The starting design was an antibody Fv modelled against an Ada DNA repair metal-binding domain-containing protein from Alphaproteobacteria. Both its chains are numbered sequentially here.

The target sequence: MLPEADELYASLALRDGRFDGLAFVCVATTGIFCKMTCPARTPLRRNAAFRTTAAECRAAGFRACKRCRPV

The starting design: VH: EVQLVESGGGLVQPGGSLRLSCVASGLTFSSGMMSWVRQAPGKGLEWVSAITADGAFIYYSDSVKGRFTISRDSSMNTLYLQMDSLRVEDTAVYFCARNAFDDDDGYSDSEYLIAYWGQGTLVTVSS VL: QSVVTQPPSVSAAPGQKVTISCSGGSFNSDRYYVSWYQQLPGTAPKLLIYDNNKRPSGIPDRFSGSKSGTSATLDITGLQTGDEADYYCGTDDENIPGIVFGGGTKLTVL

In silico complex, binder last:
């Protein structure tokens, strides 16, 4: 069961890998979704949402990041 | 080729309303954030409002909050700005803007970059 | 409210180099990128530089950007009369949920 978005964001910011494969960050401003370990710049907290699968991210209209290639 | 075409500008009295439209064409990736940016005559650029593709996040500058409403119809690739309670200081050219590159023009994970601009539509608020 | 400062005007002769500065905001943080926009007289702005120093397709390499310390610069070399325009920098701000523009710099090519 995934924790609250603030905990997921802290894990993303640290790139600690705790939720890699279990969650994906969807960046609302860019329309890109990434692995939790993506090497790209960490988005601002207010622009980050989290989903459990790449399919959910695509259904929500996000495209895969070209850096981390989550699919 | 990405094109953003604004319409709906015109002359209105203080306290009045206008609705701006922006039609986006040439996009292969329609899910980017869209924005309105304005420029008063002889002045600089001022960010006004933005909306994400899924409508989950909507942002306004303090100068327009409570008076302007941004919305988006992704099935028609159209961005709207409903402007109510207009003031003389809202007089400006209003540009439709998109932050995400669509194709091989570039790639950025910058959140507030403006990659594409429309030509603008003039709003004049005057008695 | 963040303030992003640019000189109001710069000028140089054709063929010369000009540097336009941009300072303020959160420029000393790796989280914030600077972008530059060119607005030719009577036209809409267009993206010139993004992510501090990258050029979109179609922008010649005589336009370059950099960010260091608390400031960013746009360098234009080989100035042409067609480069006369207003130039704006833009950046993020922690407290504003949109792009923050500098006040703009008018470039005159003499």
């Amino acid at each position: 069961m995934l924790p609250e978005a603030d905990e997921l964001y802290a894990s993303l910011a640290l790139r600690d890998g705790r939720f890699d494969g279990l969650a994906f960050v969807c960046v609302a401003t860019t329309g890109i979704f990434c692995k939790m370990t993506c090497p790209a710049r960490t988005p601002l907290r207010r622009n980050a949402a989290f989903r459990t699968t790449a399919a959910e991210c695509r259904a929500a209209g996000f495209r895969a990041c070209k850096r981390c290639r989550p699919v | 080729e990405v094109q953003l075409v604004e319409s709906g500008g015109g002359l209105v009295q203080p306290g009045g309303s206008l609705r701006l439209s922006c039609v986006a064409s040439g996009l292969t990736f329609s899910s980017g954030m869209m924005s309105w940016v304005r420029q008063a005559p002889g002045k600089g650029l001022e960010w006004v409002s933005a909306i994400t593709a899924d409508g989950a996040f909507i942002y306004y500058s303090d100068s327009v909050k409570g008076r302007f409403t941004i919305s988006r119809d992704s099935s028609m690739n159209t961005l709207y700005l409903q402007m109510d309670s207009l003031r003389v200081e809202d007089t400006a050219v209003y540009f439709c803007a998109r932050n995400a590159f669509d194709d091989d023009d570039g790639y950025s994970d910058s959140e507030y970059l403006i990659a594409y601009w429309g030509q603008g539509t003039l709003v004049t608020v005057s008695s | 409210q963040s303030v992003v400062t640019q000189p109001p005007s710069v000028s140089a002769a054709p063929g010369q180099k000009v540097t336009i500065s941009c300072s303020g905001g959160s420029f000393n943080s790796d989280r914030y990128y600077v972008s530059w926009y060119q607005q030719l007289p009577g036209t809409a702005p267009k993206l010139l530089i993004y992510d501090n120093n990258k050029r979109p397709s179609g922008i010649p390499d005589r336009f370059s950007g950099s960010k260091s310390g608390t400031s960013a610069t746009l360098d234009i070399t080989g100035l042409q009369t067609g480069d006369e325009a207003d130039y704006y920098c833009g950046t993020d701000d922690e407290n504003i949920p949109g792009i923050v523009f500098g006040g703009g710099t008018k470039l005159t090519v003499l």

It sat mostly on target loops. Heavy CDR-H1 and CDR-H2 lay against target Ala28, Thr29 and Gly61, while CDR-H3 reached from target Asn47 across to Arg67. The light chain met target Arg41 and Arg46. Every structure and every change in binding that follows was computed, not measured.

All told, the heavy Thr52Val/Tyr107Phe variant was predicted to bind the target more strongly, and it became the incumbent. Heavy Val52 kept threonine's contact with target Ala28 and added Phe62, a plausible fit for a nonpolar side chain. Heavy residue 107 left target Ile32 and Lys66 for Ala40. The whole pose shifted too, so neither mutation could take the credit alone.

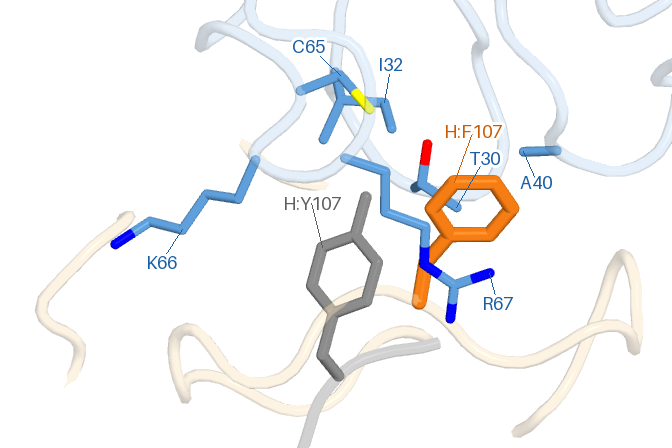
Heavy Tyr107Phe near target Ile32, Ala40 and Lys66, with the old side chain gray, the new one orange and target residues blue. The close-ups each come from a single predicted structure, whose polar contacts are dashed; the text goes by what most predictions agree on, which may be fewer bonds.

Once heavy Tyr112Asp and light Arg31Tyr were adopted, the binder was expected to hold the target far more loosely. Heavy Tyr112 had rested on target Thr29 and hydrogen-bonded to Arg46 and Asn47, while light Arg31 had bonded to the target backbone from Arg41 to Pro43. The variant had no reliable pose, so its contacts could not explain the loss.

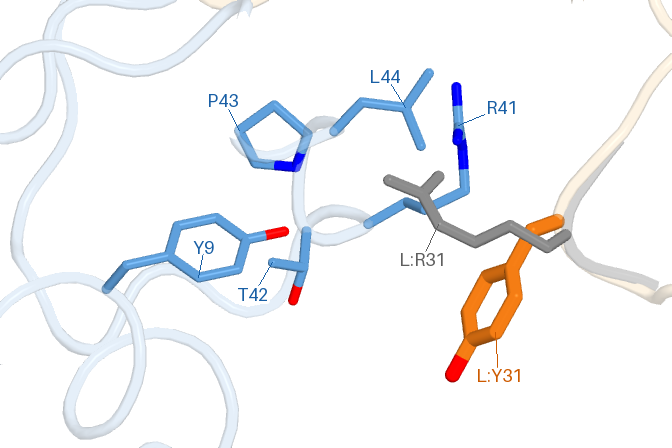
Light Arg31Tyr, laid onto the earlier pose, beside target Tyr9 and Arg41 through Leu44.

With heavy Ala53Gly/Tyr112Met engineered in, the prediction was a far tighter partner for the target, and both mutations were carried forward. Heavy residue 53 only grazed target Ala60 before and after. Heavy Met112 stayed on target Thr29 but gave up tyrosine's hydrogen bonds, so those were evidently dispensable here. The contacts did not account for so large a gain.

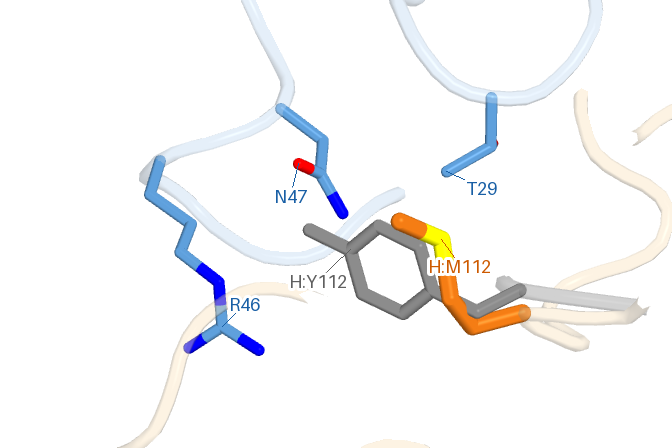
Heavy Tyr112Met with target Thr29, Arg46 and Asn47.

Heavy Gly53Trp/Phe107Leu rendered the modelled binder far less sticky toward the target. Both old residues had made only glancing contact, heavy Gly53 with target Ala60 and heavy Phe107 with target Thr30 and Arg67. Tryptophan may have been too bulky, but with paired mutations and no trustworthy pose, that remained conjecture.

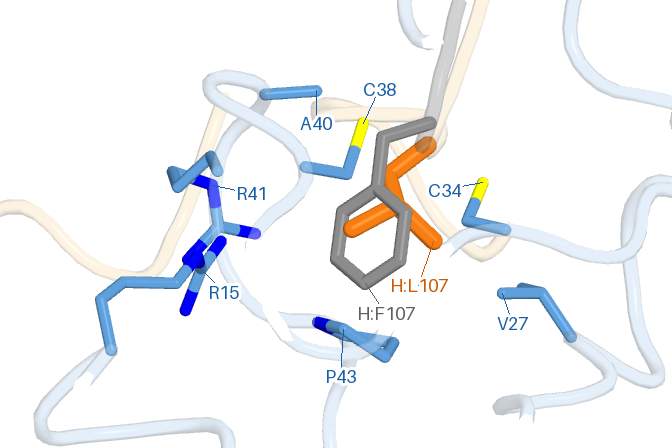
Heavy Phe107Leu with target residues including Cys38, Ala40 and Arg41.

The prediction for heavy Met33Arg was that it greatly weakened binding. Methionine had lain against target Ala28 and Thr29, whereas arginine kept only Thr29. Nearby, heavy Ser31 lost its hydrogen bond to target Gly61, and heavy Phe29 lost packing. A long, charged side chain probably suited this small, uncharged patch poorly.

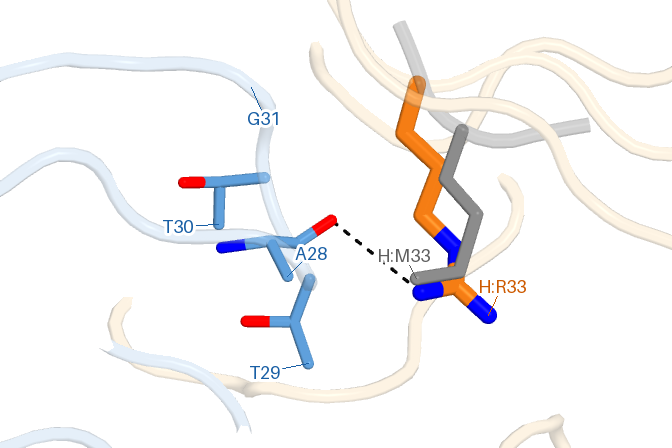
Heavy Met33Arg with target Ala28, Thr29, Thr30 and Gly31.

Carrying heavy Phe29Gln, the binder was expected to attach much less firmly. The CDR-H1 phenylalanine had covered target Gly31, Gly61 and Arg63. Glutamine gained a hydrogen bond to that arginine but left both glycines. Glycine exposes backbone that a flat ring can lie against, and the new polar contact apparently could not replace that packing.

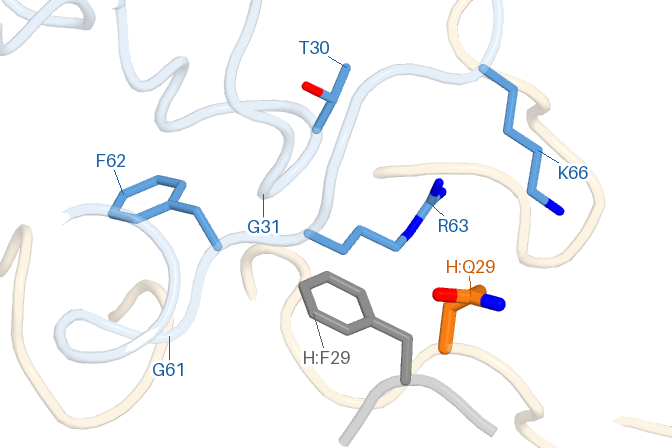
Heavy Phe29Gln with target Gly31, Gly61 and Arg63.

Overall, the heavy Ser110His variant was computed to bind more strongly, and it took over as the incumbent. Serine had merely brushed target Arg41. Histidine nestled against target Val27, Thr30 and Ile32 and hydrogen-bonded to Thr30, while its backbone bonded to target Thr29 and Arg41. Heavy Phe101 and Asp105 gained backbone bonds to target Arg63 and Lys66, respectively. A polar ring seemed to suit this partly greasy site and to settle the rest of CDR-H3.

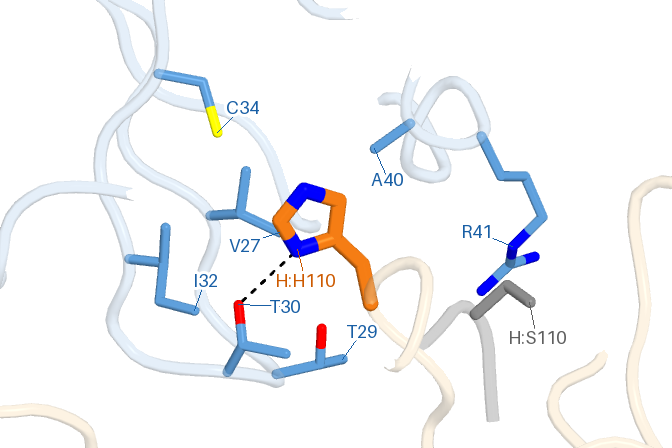
Heavy Ser110His among target Val27, Thr29, Thr30, Ile32 and Arg41.

Once heavy Phe101Gly was introduced, the model bound the target far more loosely. The phenylalanine's backbone bond to target Arg63 gave way to a faint contact, and heavy Phe29 came off its patch. Glycine can make the same backbone bond, so the likelier problem was a more flexible CDR-H3 or lost support within the antibody.

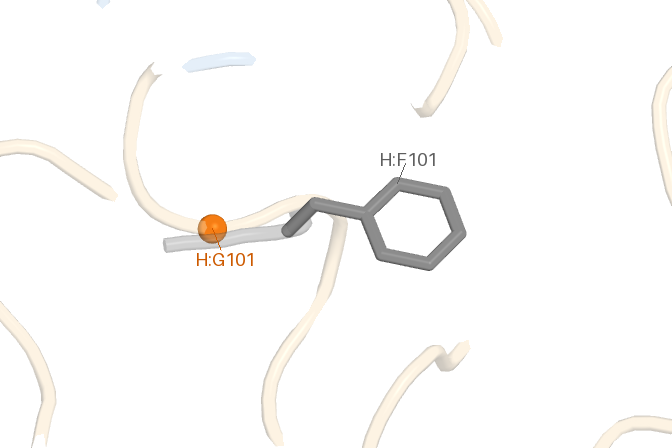
Heavy Phe101Gly, with no target residue close enough to be drawn.

With light Arg31Glu built in, the target was predicted to find the binder a much looser partner. Arginine had hydrogen-bonded to target Tyr9 and to the backbone of Thr42 and Pro43. Glutamate retained only the bond from its own backbone to target Arg41. An acid might look attractive beside that arginine, but the site seemed to need a long hydrogen-bond donor.

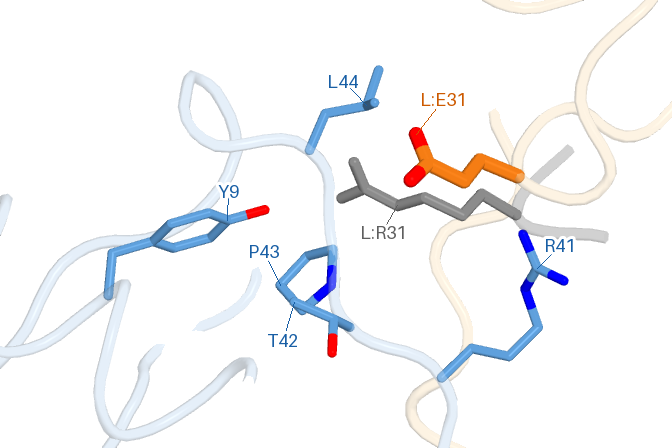
Light Arg31Glu with target Tyr9, Arg41, Thr42 and Pro43.

Heavy Tyr59Lys made the binder far less sticky in the prediction. This CDR-H2 tyrosine had leaned on target Ala28 and Arg46, and hydrogen-bonded to Asn47 and the Arg46 backbone. Lysine held no lasting contact, and heavy His110 lost part of its grip. The missing ring and hydroxyl probably mattered, and a positive charge near target Arg46 may have added to the cost.

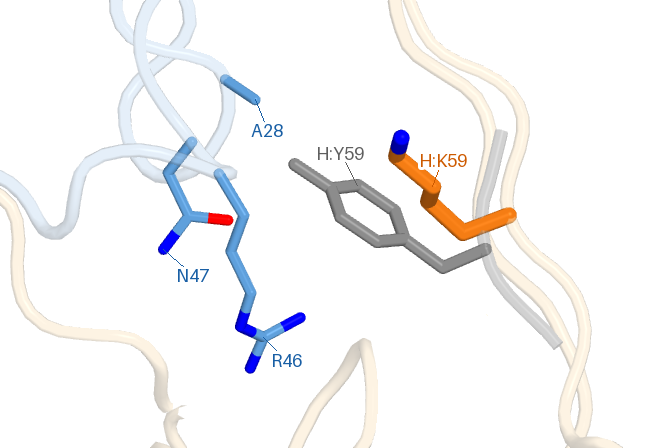
Heavy Tyr59Lys with target Ala28, Arg46 and Asn47.

Heavy His110Ser with light Arg31Asn was expected to weaken binding sharply. Back at serine, heavy residue 110 only skimmed target Thr29 and Thr30, and the CDR-H3 bonds to target Arg63 and Lys66 disappeared. Light Asn31 kept just its backbone bond to target Arg41, presumably lacking arginine's reach. Either mutation could have contributed.

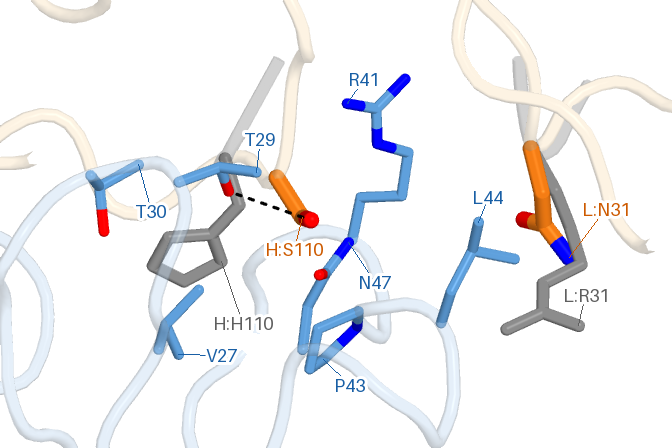
Heavy His110Ser and light Arg31Asn with target Val27, Thr29, Thr30, Arg41 and Pro43.

Carrying heavy Tyr59Ile/Gly106Pro, the binder was predicted to attach far less firmly. Isoleucine, like lysine, found no stable contact, suggesting that a greasy side chain alone could not replace tyrosine. Heavy Pro106 settled against target Arg67, which glycine had scarcely reached, but heavy Phe29 lost its packing. Proline may also have distorted the loop.

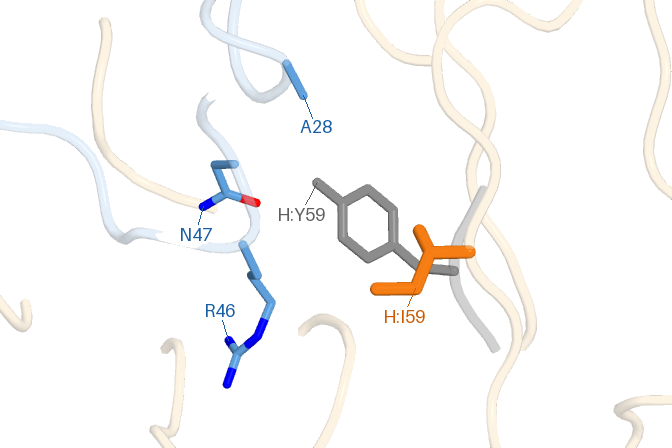
Heavy Tyr59Ile with target Ala28, Arg46 and Asn47.

All told, the variant with heavy His110Thr and light Arg31Ser bound far more weakly in the model. Heavy Thr110 hardly met target Thr29, light Ser31 hardly met target Arg41, and the CDR-H3 bonds to target Arg63 and Lys66 were lost again. Both replacements could hydrogen-bond, but seemed too short to reach the old partners.

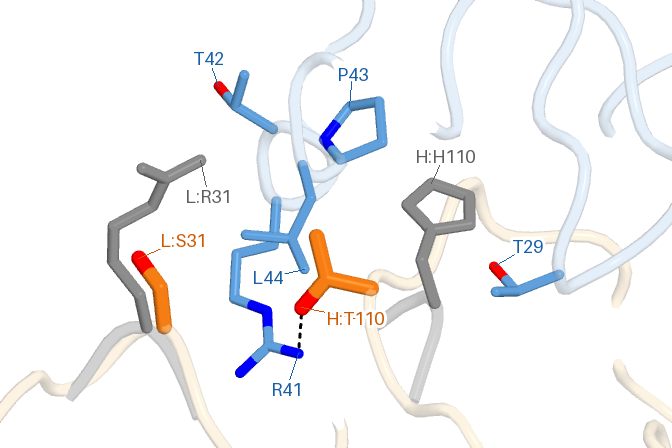
Heavy His110Thr and light Arg31Ser, with the old binder laid onto the new pose, near target Thr29 and Arg41 through Leu44.

Once heavy Phe107Tyr was put in, the binder was expected to bind about as before, and the incumbent stayed. Either ring lay against target Arg67, so the hydroxyl seemed to matter little in this background.

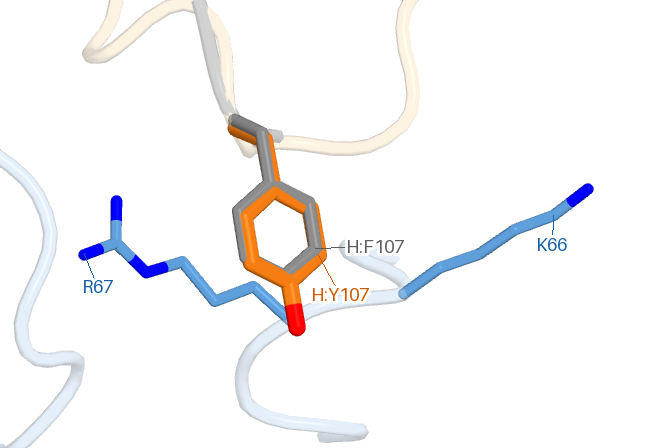
Heavy Phe107Tyr with target Lys66 and Arg67.

With light Tyr33Arg engineered in, the target was predicted to find an essentially unchanged partner, and the incumbent stayed. Tyrosine's packing on target Arg41 gave way to a nearby like charge, while heavy Phe29 gained contact with target Phe62. The contacts did not clearly explain this tolerance.

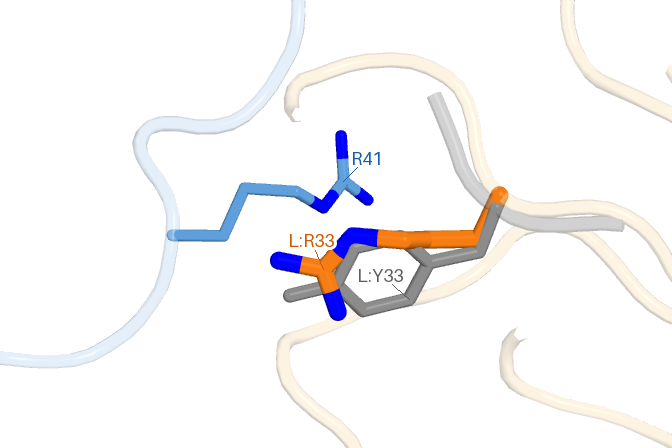
Light Tyr33Arg beside target Arg41.

The best design overall carried heavy Thr52Val/Ala53Gly/Tyr107Phe/Ser110His/Tyr112Met and the original light chain. Its interface was modelled with confidence, and it was predicted to bind far more strongly than the start.

Its sequence: VH: EVQLVESGGGLVQPGGSLRLSCVASGLTFSSGMMSWVRQAPGKGLEWVSAIVGDGAFIYYSDSVKGRFTISRDSSMNTLYLQMDSLRVEDTAVYFCARNAFDDDDGFSDHEMLIAYWGQGTLVTVSS VL: QSVVTQPPSVSAAPGQKVTISCSGGSFNSDRYYVSWYQQLPGTAPKLLIYDNNKRPSGIPDRFSGSKSGTSATLDITGLQTGDEADYYCGTDDENIPGIVFGGGTKLTVL

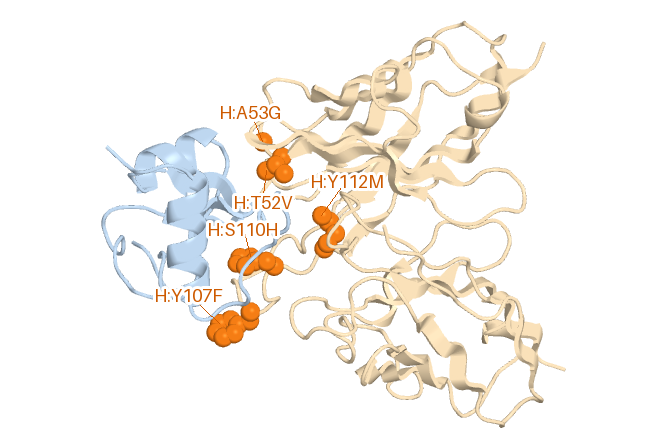
The whole final complex, with the target pale blue, the binder pale orange and side chains that differ from the start as orange spheres.

For this target, the predictions favored covering the stretch from Val27 to Ile32 while hydrogen-bonding to the surrounding loops. That meant histidine at heavy 110, methionine at heavy 33 and phenylalanine over the target glycines at heavy 29. It also meant tyrosine at heavy 59 for target Arg46 and Asn47, arginine at light 31 for the target backbone at Thr42 and Pro43, and phenylalanine at heavy 101, probably for loop shape. Heavy Val52, Gly53 and Met112 belonged to favorable pairs but were never tested alone. Heavy 107 accepted either phenylalanine or tyrosine, and light 33 tolerated arginine.

The predictions argued against short side chains at heavy 110 or light 31, glycine at heavy 101, positive charge at heavy 33 or 59, and trading the heavy 29 ring for a polar contact. Although the target face was rich in arginine, they favored reach and fit over simply offering it an opposite charge.